A binder for this site on a CRM domain-containing protein from a Gammaproteobacteria bacterium has to reconcile two kinds of chemistry. Exposed hydrophobic side chains offer surface to bury, but they lie among acids, lysines and loop backbone, whose polar groups give up water only at a cost.

The target sequence: MHLSNADKKRFRTIGHKLNPVVIIAQKGLTENIRKEIERALTKQEVIKIKLITCSREDKKAMTEFICGKFGAQCIQSIGHMILLYRSSQKAEPRSS

The starting antibody Fv: VH: EVQLQQSGPELVKPGASVKMSCKASGYNFDFYPHNWVKQSHGKSLEWIGRIYAAFDEIFYNQKFKGKATLTVDKSSRTAHMELRSLTSADSALYFCVRNIISRRYIKPYWGQGTTVTVSS VL: DILLTQSPAILSVSPGERVSFSCRASQSVGKRLHWYQQRTNGSPRLVIKYASELDSGIPSRFSGSGSGTDFTLSINSVESEDIADYYCQQHSPDGTTFGGGTKLEIK

Folding the sequences together gives this model.
């Protein structure tokens, strides 16, 4: 499912007021963090995650990994925050 | 600044196993997939598999299932590959690669390679 | 597995000549085809990504084209530093494969 530009803009407005559901640091995606992200995406179509990374490249790599792992789309990336969208109607198997 | 330092050459007997290492520096080890690539005499390149340190998620080329075992040690930021039941066909140069190009561009970095020679 | 067939095995050209490397895929890979250079005793280095995009730091004399099953790497004026083996690489959900390589020699 792809989002229109209008939908992305609407979700970004909603996301501005969200608190991060998890903080991901140098340990990466621990099992507890993985479970919490999945729980949050099951309950909400848009969630915010804080990524404490050293570089823009590291943030890009972790964001791509998270999106792939959870079947989510990154709709905004500002500072240490990313917004993820996943349709509540969908569970997708992930391949490499 | 990104560096992958691979372990030194291995001379081993047929039937033995060998475990080689790839130590990473200059980046957050857990955030990136680490791939292994075999280069044989004729210079052909074969992808062996990749591992994500964050979950020990491993994807093998079917050809190398049962031959290669990929692991990581997050505390030392080191990826390992073990090759078992060595034959002369396993004599090759083995590369560790951070990100092989795939879905989206993230710059790949290659180690210097580890030579494995299986003596008959 | 998607088979990548590179031809010819060896290209022998004079400095300043244009050279083209061919890579054919056994089934469509869209633009998911990349080119690497490997000098003697060196590690592979990315040259062209996604069929036609020049990687950072690669001289503009290199270019790539193609989509689907037929792909070309070109060097429009070969220099001695370009002596190397060249490999194509594809990625798909089934995994990653490489072509057999083409050796570039300078006469």
């Amino acid at each position: 499912m792809h989002l229109s530009n209008a939908d992305k803009k609407r979700f970004r407005t909603i996301g501005h007021k969200l608190n991060p559901v998890v903080i991901i640091a140098q340990k990466g995606l621990t099992e507890n963090i993985r479970k919490e992200i999945e729980r949050a995406l099951t309950k909400q179509e848009v969630i915010k995650i804080k990524l404490i990374t050293c570089s823009r490249e590291d943030k890009k790599a972790m964001t791509e990994f998270i999106c792939g792992k959870f079947g989510a789309q990154c709709i905004q990336s500002i500072g240490h925050m990313i917004l993820l969208y996943r349709s509540s109607q969908k569970a997708e198997p992930r391949s490499s | 600044e990104v560096q992958l330092q691979q372990s030194g050459p291995e001379l081993v007997k047929p039937g033995a196993s060998v475990k080689m290492s790839c130590k990473a520096s200059g980046y957050n080890f857990d955030f990136y997939p680490h791939n292994w690539v075999k280069q044989s005499h004729g210079k052909s390149l074969e992808w062996i598999g990749r591992i994500y340190a964050a979950f020990d998620e491993i994807f093998y080329n079917q050809k190398f299932k049962g031959k290669a075992t990929l692991t990581v040690d997050k505390s030392s930021r080191t990826a390992h590959m073990e090759l078992r039941s060595l034959t002369s066909a396993d004599s090759a140069l083995y590369f560790c690669v951070r990100n092989i190009i795939s879905r989206r561009y993230i710059k790949p970095y290659w180690g210097q390679g580890t030579t494995v020679t299986v003596s008959s | 597995d998607i088979l990548l067939t590179q031809s010819p095995a060896i290209l022998s050209v004079s400095p300043g000549e244009r050279v083209s490397f061919s890579c054919r895929a056994s089934q469509s890979v869209g633009k998911r085809l990349h080119w690497y250079q490997q000098r003697t005793n060196g590690s592979p280095r990315l040259v062209i990504k996604y069929a036609s995009e020049l990687d950072s730091g690669i001289p503009s004399r290199f270019s790539g084209s193609g989509s689907g099953t037929d792909f070309t790497l070109s060097i429009n004026s070969v220099e001695s530093e370009d002596i190397a083996d060249y490999y194509c690489q594809q990625h798909s959900p089934d995994g990653t494969t490489f072509g057999g390589g083409t050796k570039l020699e300078i006469k």

Residues are numbered sequentially along each chain, not by an antibody scheme. Binder residues are labelled by chain, heavy or light. Every structure and effect here comes from comparing predicted complexes, and nothing was measured.

The starting design, which served as the initial lead, bound in the model through its heavy chain. CDR-H1 met target D58 and M62, CDR-H2 covered target L29 and F65, and CDR-H3 reached target E57, A61 and E64.

The first mutant combined heavy R103->S and K107->D in CDR-H3. The arginine had grazed target G68 and S96, and the lysine target E57. Against the current lead, it lost on predicted affinity. No reliable pose emerged. Removing two positive charges and adding an acid probably suited this acidic helix poorly, though neither edit could be blamed separately.

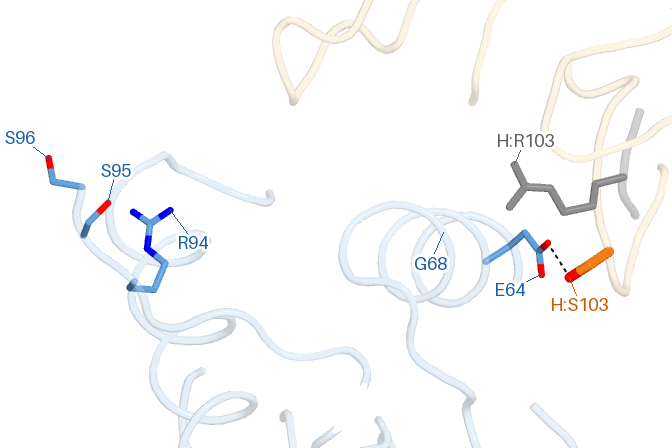
Heavy R103->S near target E64, G68 and S96, with the old side chain gray, the new one orange and target residues blue. Here and below, any dashes link polar atoms that lie close in one sampled model; some don't hold up in repeat predictions, and the text doesn't count them.

Heavy K107->Y replaced only the lysine at the edge of target E57. Predicted binding decreased, and the model could not place the antibody with confidence. Both substitutions at this position removed a positive charge near an acid, suggesting that even a glancing lysine contributed some attraction.

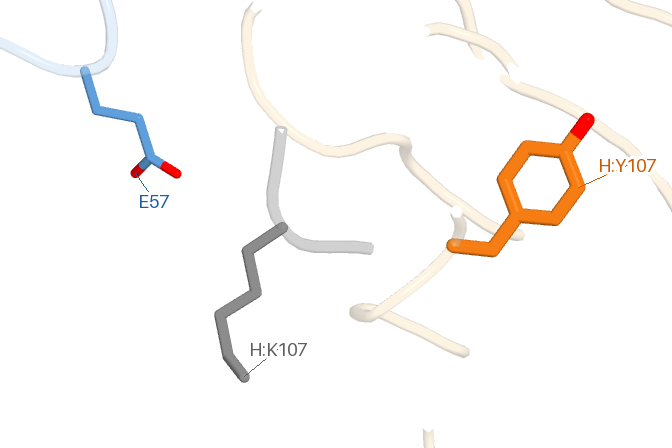
Heavy K107->Y beside target E57, overlaid on the earlier pose.

Heavy Y27->K changed a CDR-H1 residue with no consistent target contact. As far as binding went, the edit was predicted to be detrimental. The pose became uncertain, which the contacts did not explain. An aromatic here often supports the loop itself, and lysine may have failed to do so.

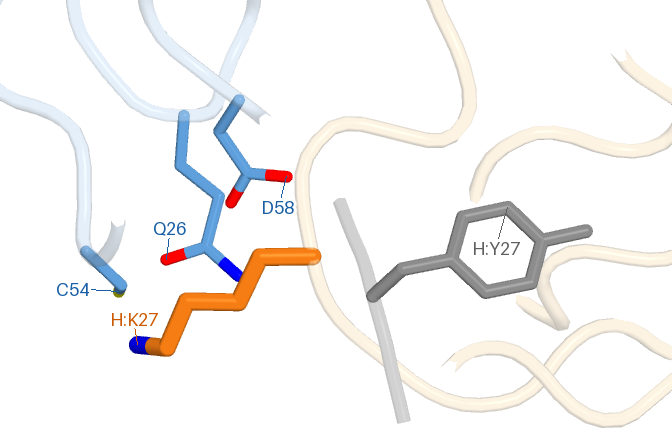
Heavy Y27->K with target Q26, C54 and D58, overlaid on the earlier pose.

Heavy A54->F enlarged a CDR-H2 residue that rested against target F65. The mutant fell behind the current lead in predicted affinity and had no dependable pose. Despite the hydrophobic neighbour, there was probably too little room for a ring.

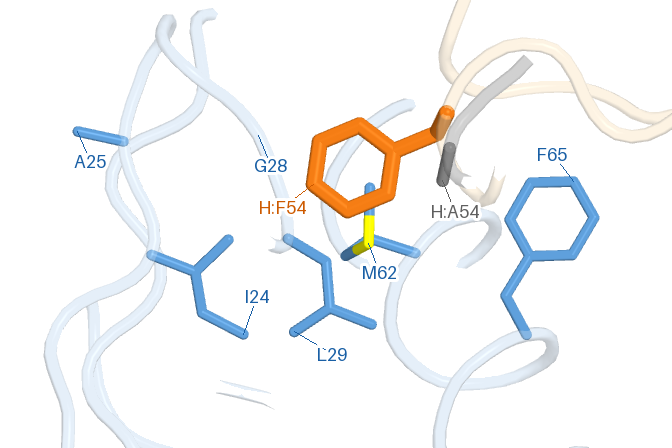
Heavy A54->F among target I24, L29, M62 and F65.

Heavy P33->Y altered a CDR-H1 proline that made no lasting contact with the target. Predicted binding increased, and the mutant became the current lead. The tyrosine settled against target F65, plausibly burying more of that ring, and the whole pose shifted. Heavy N28 traded its side-chain hydrogen bond to target D58 for one from its backbone, and also bonded to the backbone of target C54. Heavy Y32 lost its bond to the backbone of target D58, and heavy E57 its packing against target K69.

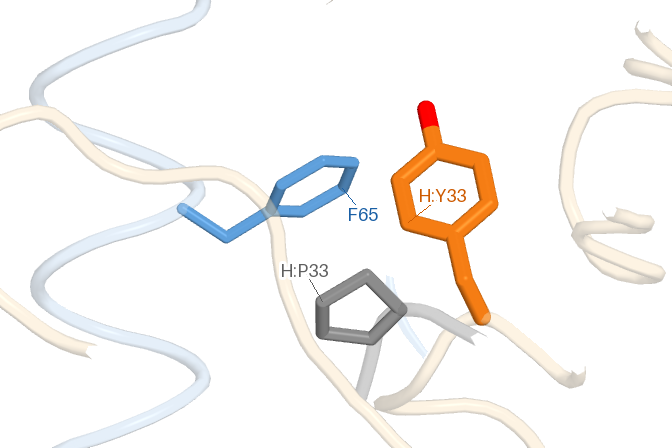
Heavy P33->Y beside target F65.

The next mutant paired heavy Y52->F with S102->N. The CDR-H2 tyrosine had lain against target F65, while the CDR-H3 serine skimmed target E64. For binding, the pair was predicted to be severely detrimental. No trustworthy pose remained, and this mutant alone could not distinguish the missing hydroxyl from the bulkier amide as the cause.

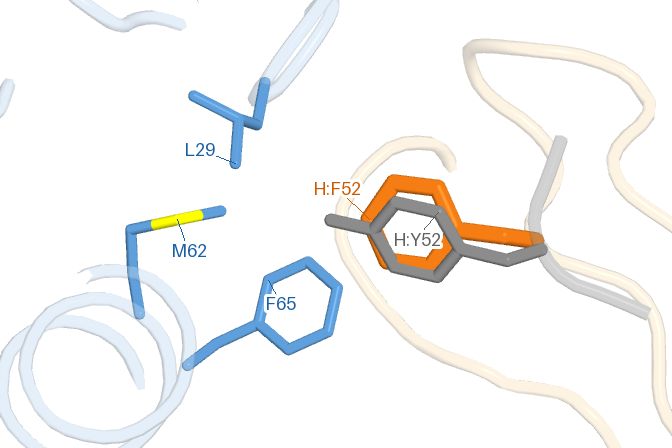
Heavy Y52->F with target L29, M62 and F65, overlaid on the earlier pose.

Heavy A54->G removed a methyl group that, in the shifted pose, only brushed target K27, L29, T30 and E31. The mutant tied with the current lead on predicted affinity and was not kept. Glycine made the same faint contacts, so the position seemed to need smallness more than the methyl itself.

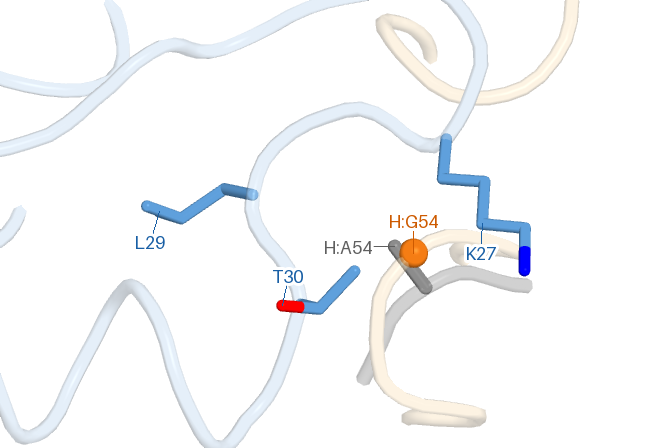
Heavy A54->G beside target K27, L29 and T30.

Heavy F31->I replaced a CDR-H1 ring nestled among target I24, G28, T53, D58 and M62. Predicted binding dropped sharply, and the model found no convincing pose. Isoleucine is hydrophobic too, but its shorter, branched shape probably could not fill the space occupied by a flat ring.

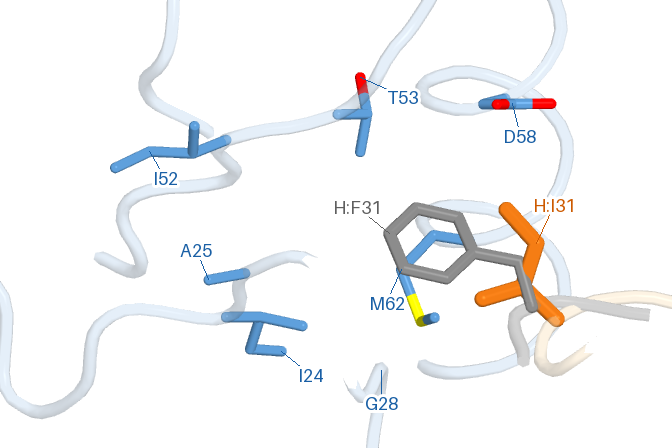
Heavy F31->I among target I24, G28, T53, D58 and M62.

Heavy F55->R changed the CDR-H2 ring lying across target L29, T30, E31, R34 and K69. The edit was predicted to be highly damaging to binding. The pose was left unresolved. Although target E31 offered an acid, arginine would have brought positive charge near target R34 and K69 while giving up aromatic packing.

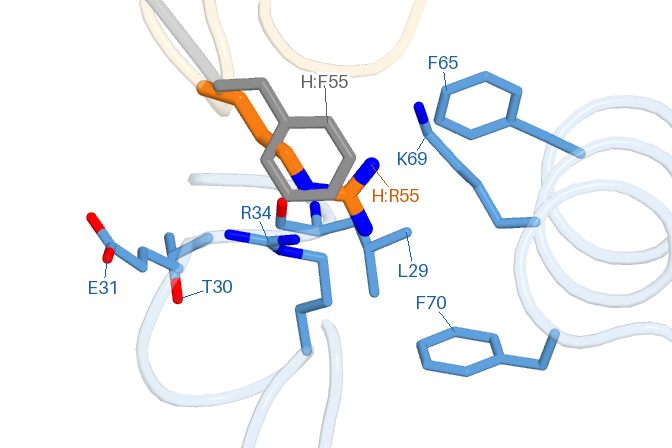
Heavy F55->R with target L29, E31, R34 and K69, overlaid on the earlier pose.

Heavy Y52->F was then tried alone, keeping the ring that met target F65 but removing its hydroxyl. Against the current lead, it lost heavily on predicted affinity, with no credible pose. This edit was therefore enough to account for the earlier pair's result. Ring packing did not explain the loss, which pointed to a polar role for the hydroxyl.

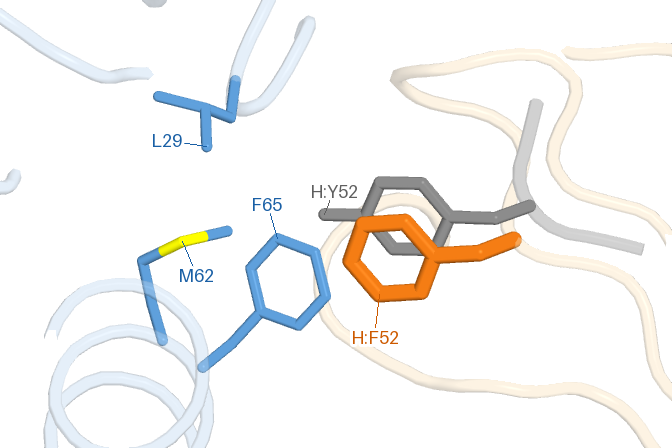
Heavy Y52->F near target L29, M62 and F65.

Heavy Y32->F took the hydroxyl from a CDR-H1 tyrosine that hydrogen-bonded to target D58 and leaned against D58 and A61. Predicted binding declined. The ring still contacted both residues and also reached target E57, but the hydrogen bond was gone, as was the salt bridge from heavy R104 to target E64. Packing apparently could not replace a donor for the carboxylate.

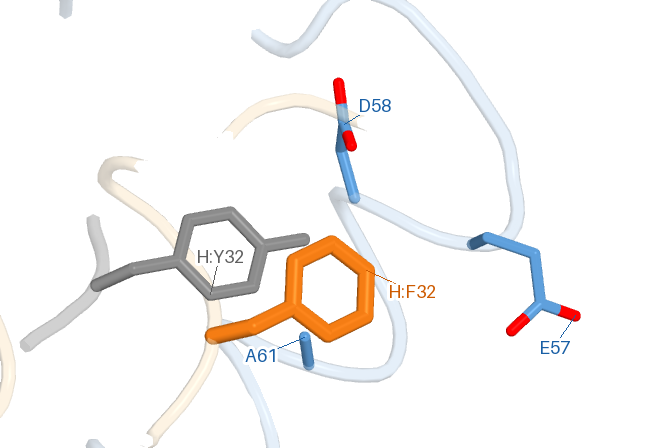
Heavy Y32->F beside target E57, D58 and A61.

Heavy I100->N made a polar residue of the CDR-H3 isoleucine that sat against target A61 and F65. The predicted effect on binding was strongly unfavorable, and the antibody had no well-defined placement. An amide on this nonpolar patch would probably have shed water without finding hydrogen-bond partners.

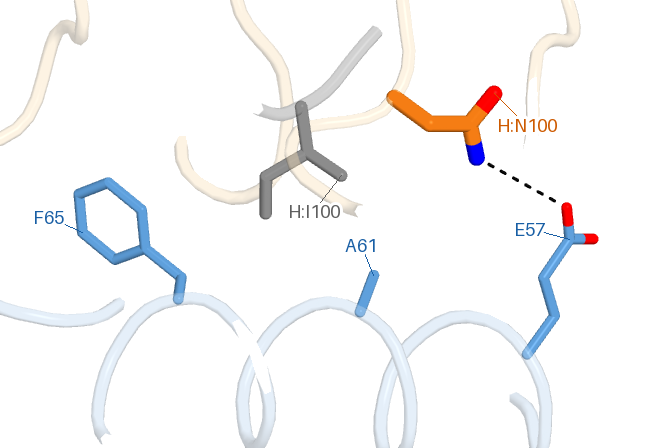
Heavy I100->N near target E57, A61 and F65.

Heavy F31->K put a flexible, charged chain in place of the ring among target I24, G28, T53, D58 and M62. The mutant trailed the current lead by a wide margin in predicted affinity. Its pose was unreliable. Neither lysine, despite the nearby acid, nor isoleucine had stood in for phenylalanine, which suggested that the ring's shape mattered.

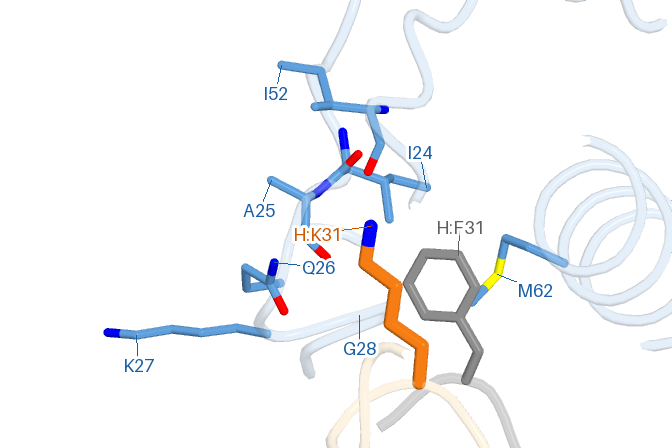
Heavy F31->K with target I24, G28 and M62, overlaid on the earlier pose.

Heavy A54->G returned alongside I100->V. The alanine had lightly met target K27 and L29 through E31, and the isoleucine had covered target A61 and F65. Predicted binding rose, and both edits entered the current lead. Glycine kept the faint contacts, valine contacted target F65, and heavy F31 lost touch with target I24. Since glycine alone had been neutral, the gain probably came from valine or from the combination. A smaller nonpolar group may have seated more easily, though no new contact explained the gain.

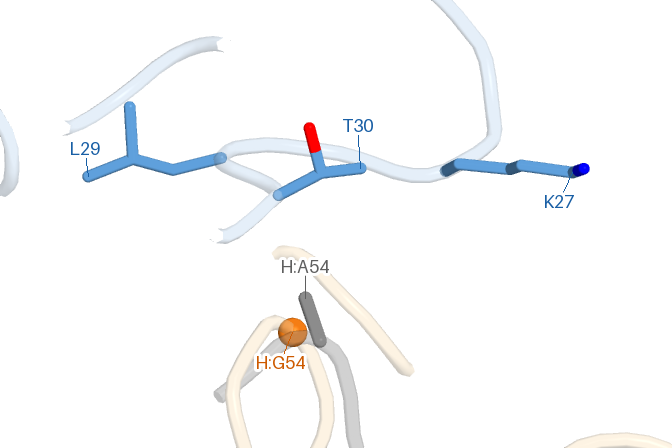
Heavy A54->G next to target K27, L29 and T30.

Another mutant combined heavy N28->P and Y105->V. The asparagine had rested against target D58 and hydrogen-bonded to it through its backbone, while the tyrosine spanned target K60, A61 and E64. Together the edits were predicted to be very harmful to binding. No firm pose was found. Proline lacks a backbone NH and valine covers less helix than tyrosine, so either could have been responsible.

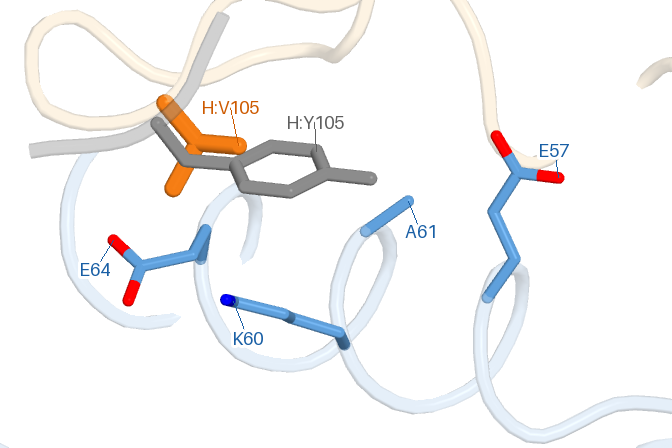
Heavy Y105->V with target K60, A61 and E64, overlaid on the earlier pose.

Heavy D30->N neutralized a CDR-H1 aspartate that lay against target K27. The mutant beat the current lead decisively on predicted affinity and replaced it. Asparagine kept that contact and added a hydrogen bond to the backbone of target Q26, while heavy F31 gained contact with target L51. An amide can donate to a backbone carbonyl, which a carboxylate cannot, and this likely outweighed any lost attraction to the lysine.

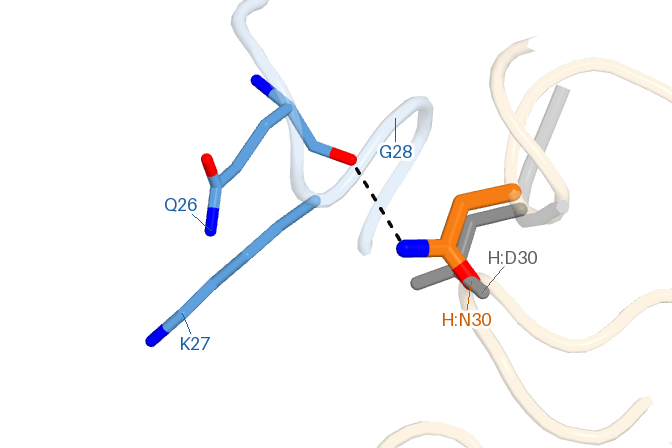
Heavy D30->N beside target Q26, K27 and G28.

Heavy V100->F enlarged the valine, which now touched both target A61 and F65. Predicted binding weakened. The ring found no stable target contact. Heavy F55 gained contact with target F65, but heavy S102 lost a hydrogen bond to target E64, heavy Y105 its packing there, and heavy K107 its packing against target E57. The extra bulk seemed to have displaced CDR-H3.

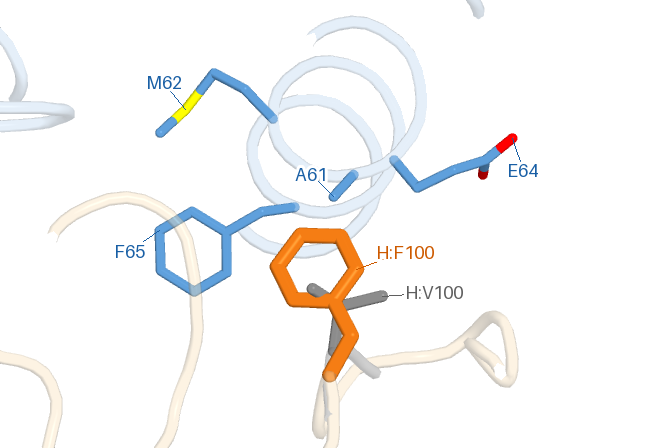
Heavy V100->F near target A61, M62, E64 and F65.

Heavy V100->R placed a long, charged side chain at the same spot over target A61 and F65. For binding, the edit was predicted to be a setback. Arginine formed salt bridges with target E57 and D58 and touched A61, while heavy F55 and I101 gained hydrophobic contacts. However, heavy N28 lost its backbone bond to target D58, heavy F31 its packing there, and heavy Y32 its contact with target A61. The new bridges apparently did not repay the disturbance to CDR-H1.

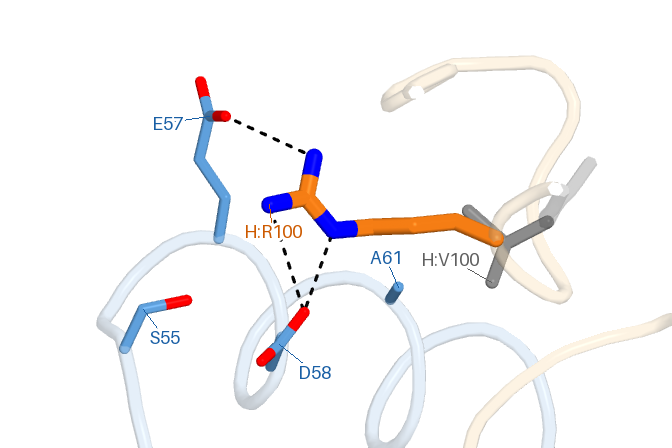
Heavy V100->R with target E57, D58 and A61, with the old binder overlaid on the new pose.

The best design carried heavy D30->N, P33->Y, A54->G and I100->V, with the light chain unchanged. Its interface was modelled confidently, and its predicted binding was far better than that of the start.

Its sequence: VH: EVQLQQSGPELVKPGASVKMSCKASGYNFNFYYHNWVKQSHGKSLEWIGRIYAGFDEIFYNQKFKGKATLTVDKSSRTAHMELRSLTSADSALYFCVRNVISRRYIKPYWGQGTTVTVSS VL: DILLTQSPAILSVSPGERVSFSCRASQSVGKRLHWYQQRTNGSPRLVIKYASELDSGIPSRFSGSGSGTDFTLSINSVESEDIADYYCQQHSPDGTTFGGGTKLEIK

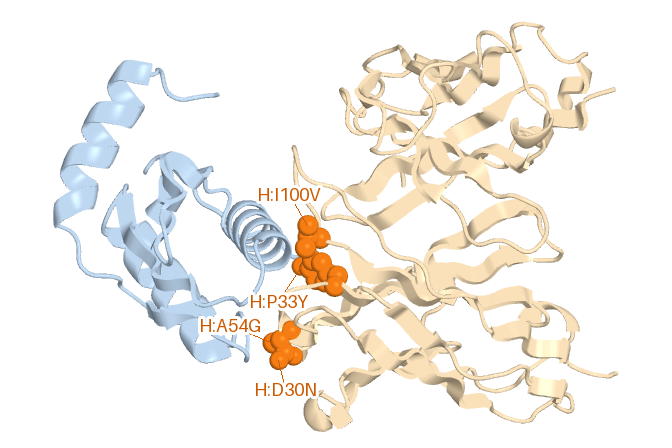
The whole final complex, with the target pale blue, the binder pale orange and the side chains that differ from the start as orange spheres.

For this target, the predictions favored a closely fitted hydrophobic centre. Target F65 was covered by tyrosines at heavy 33 and 52 and a compact aliphatic residue, preferably valine, at heavy 100. Phenylalanine suited heavy 31, by target L51 and M62, and heavy 55, by target L29 and R34. Heavy 54 did best when small.

Around that centre, the models favored well-placed hydrogen-bond donors. Heavy N28 and N30 bonded to the backbone of target Q26, and heavy Y32 and the backbone of heavy N28 bonded to target D58. In the final model heavy Y52 bonded to the backbone of target L29, a plausible reason its hydroxyl mattered. Salt bridges completed the rim, joining heavy K107 to target E57, heavy R104 to target E64, and heavy E57 to target K69.

The predictions argued against bulk at heavy 54, large or polar residues at heavy 100, and an acid at heavy 30. They also disfavored removing the rings at heavy 27, 31 and 55, the hydroxyls at heavy 32 and 52, or the positive charge at heavy 107.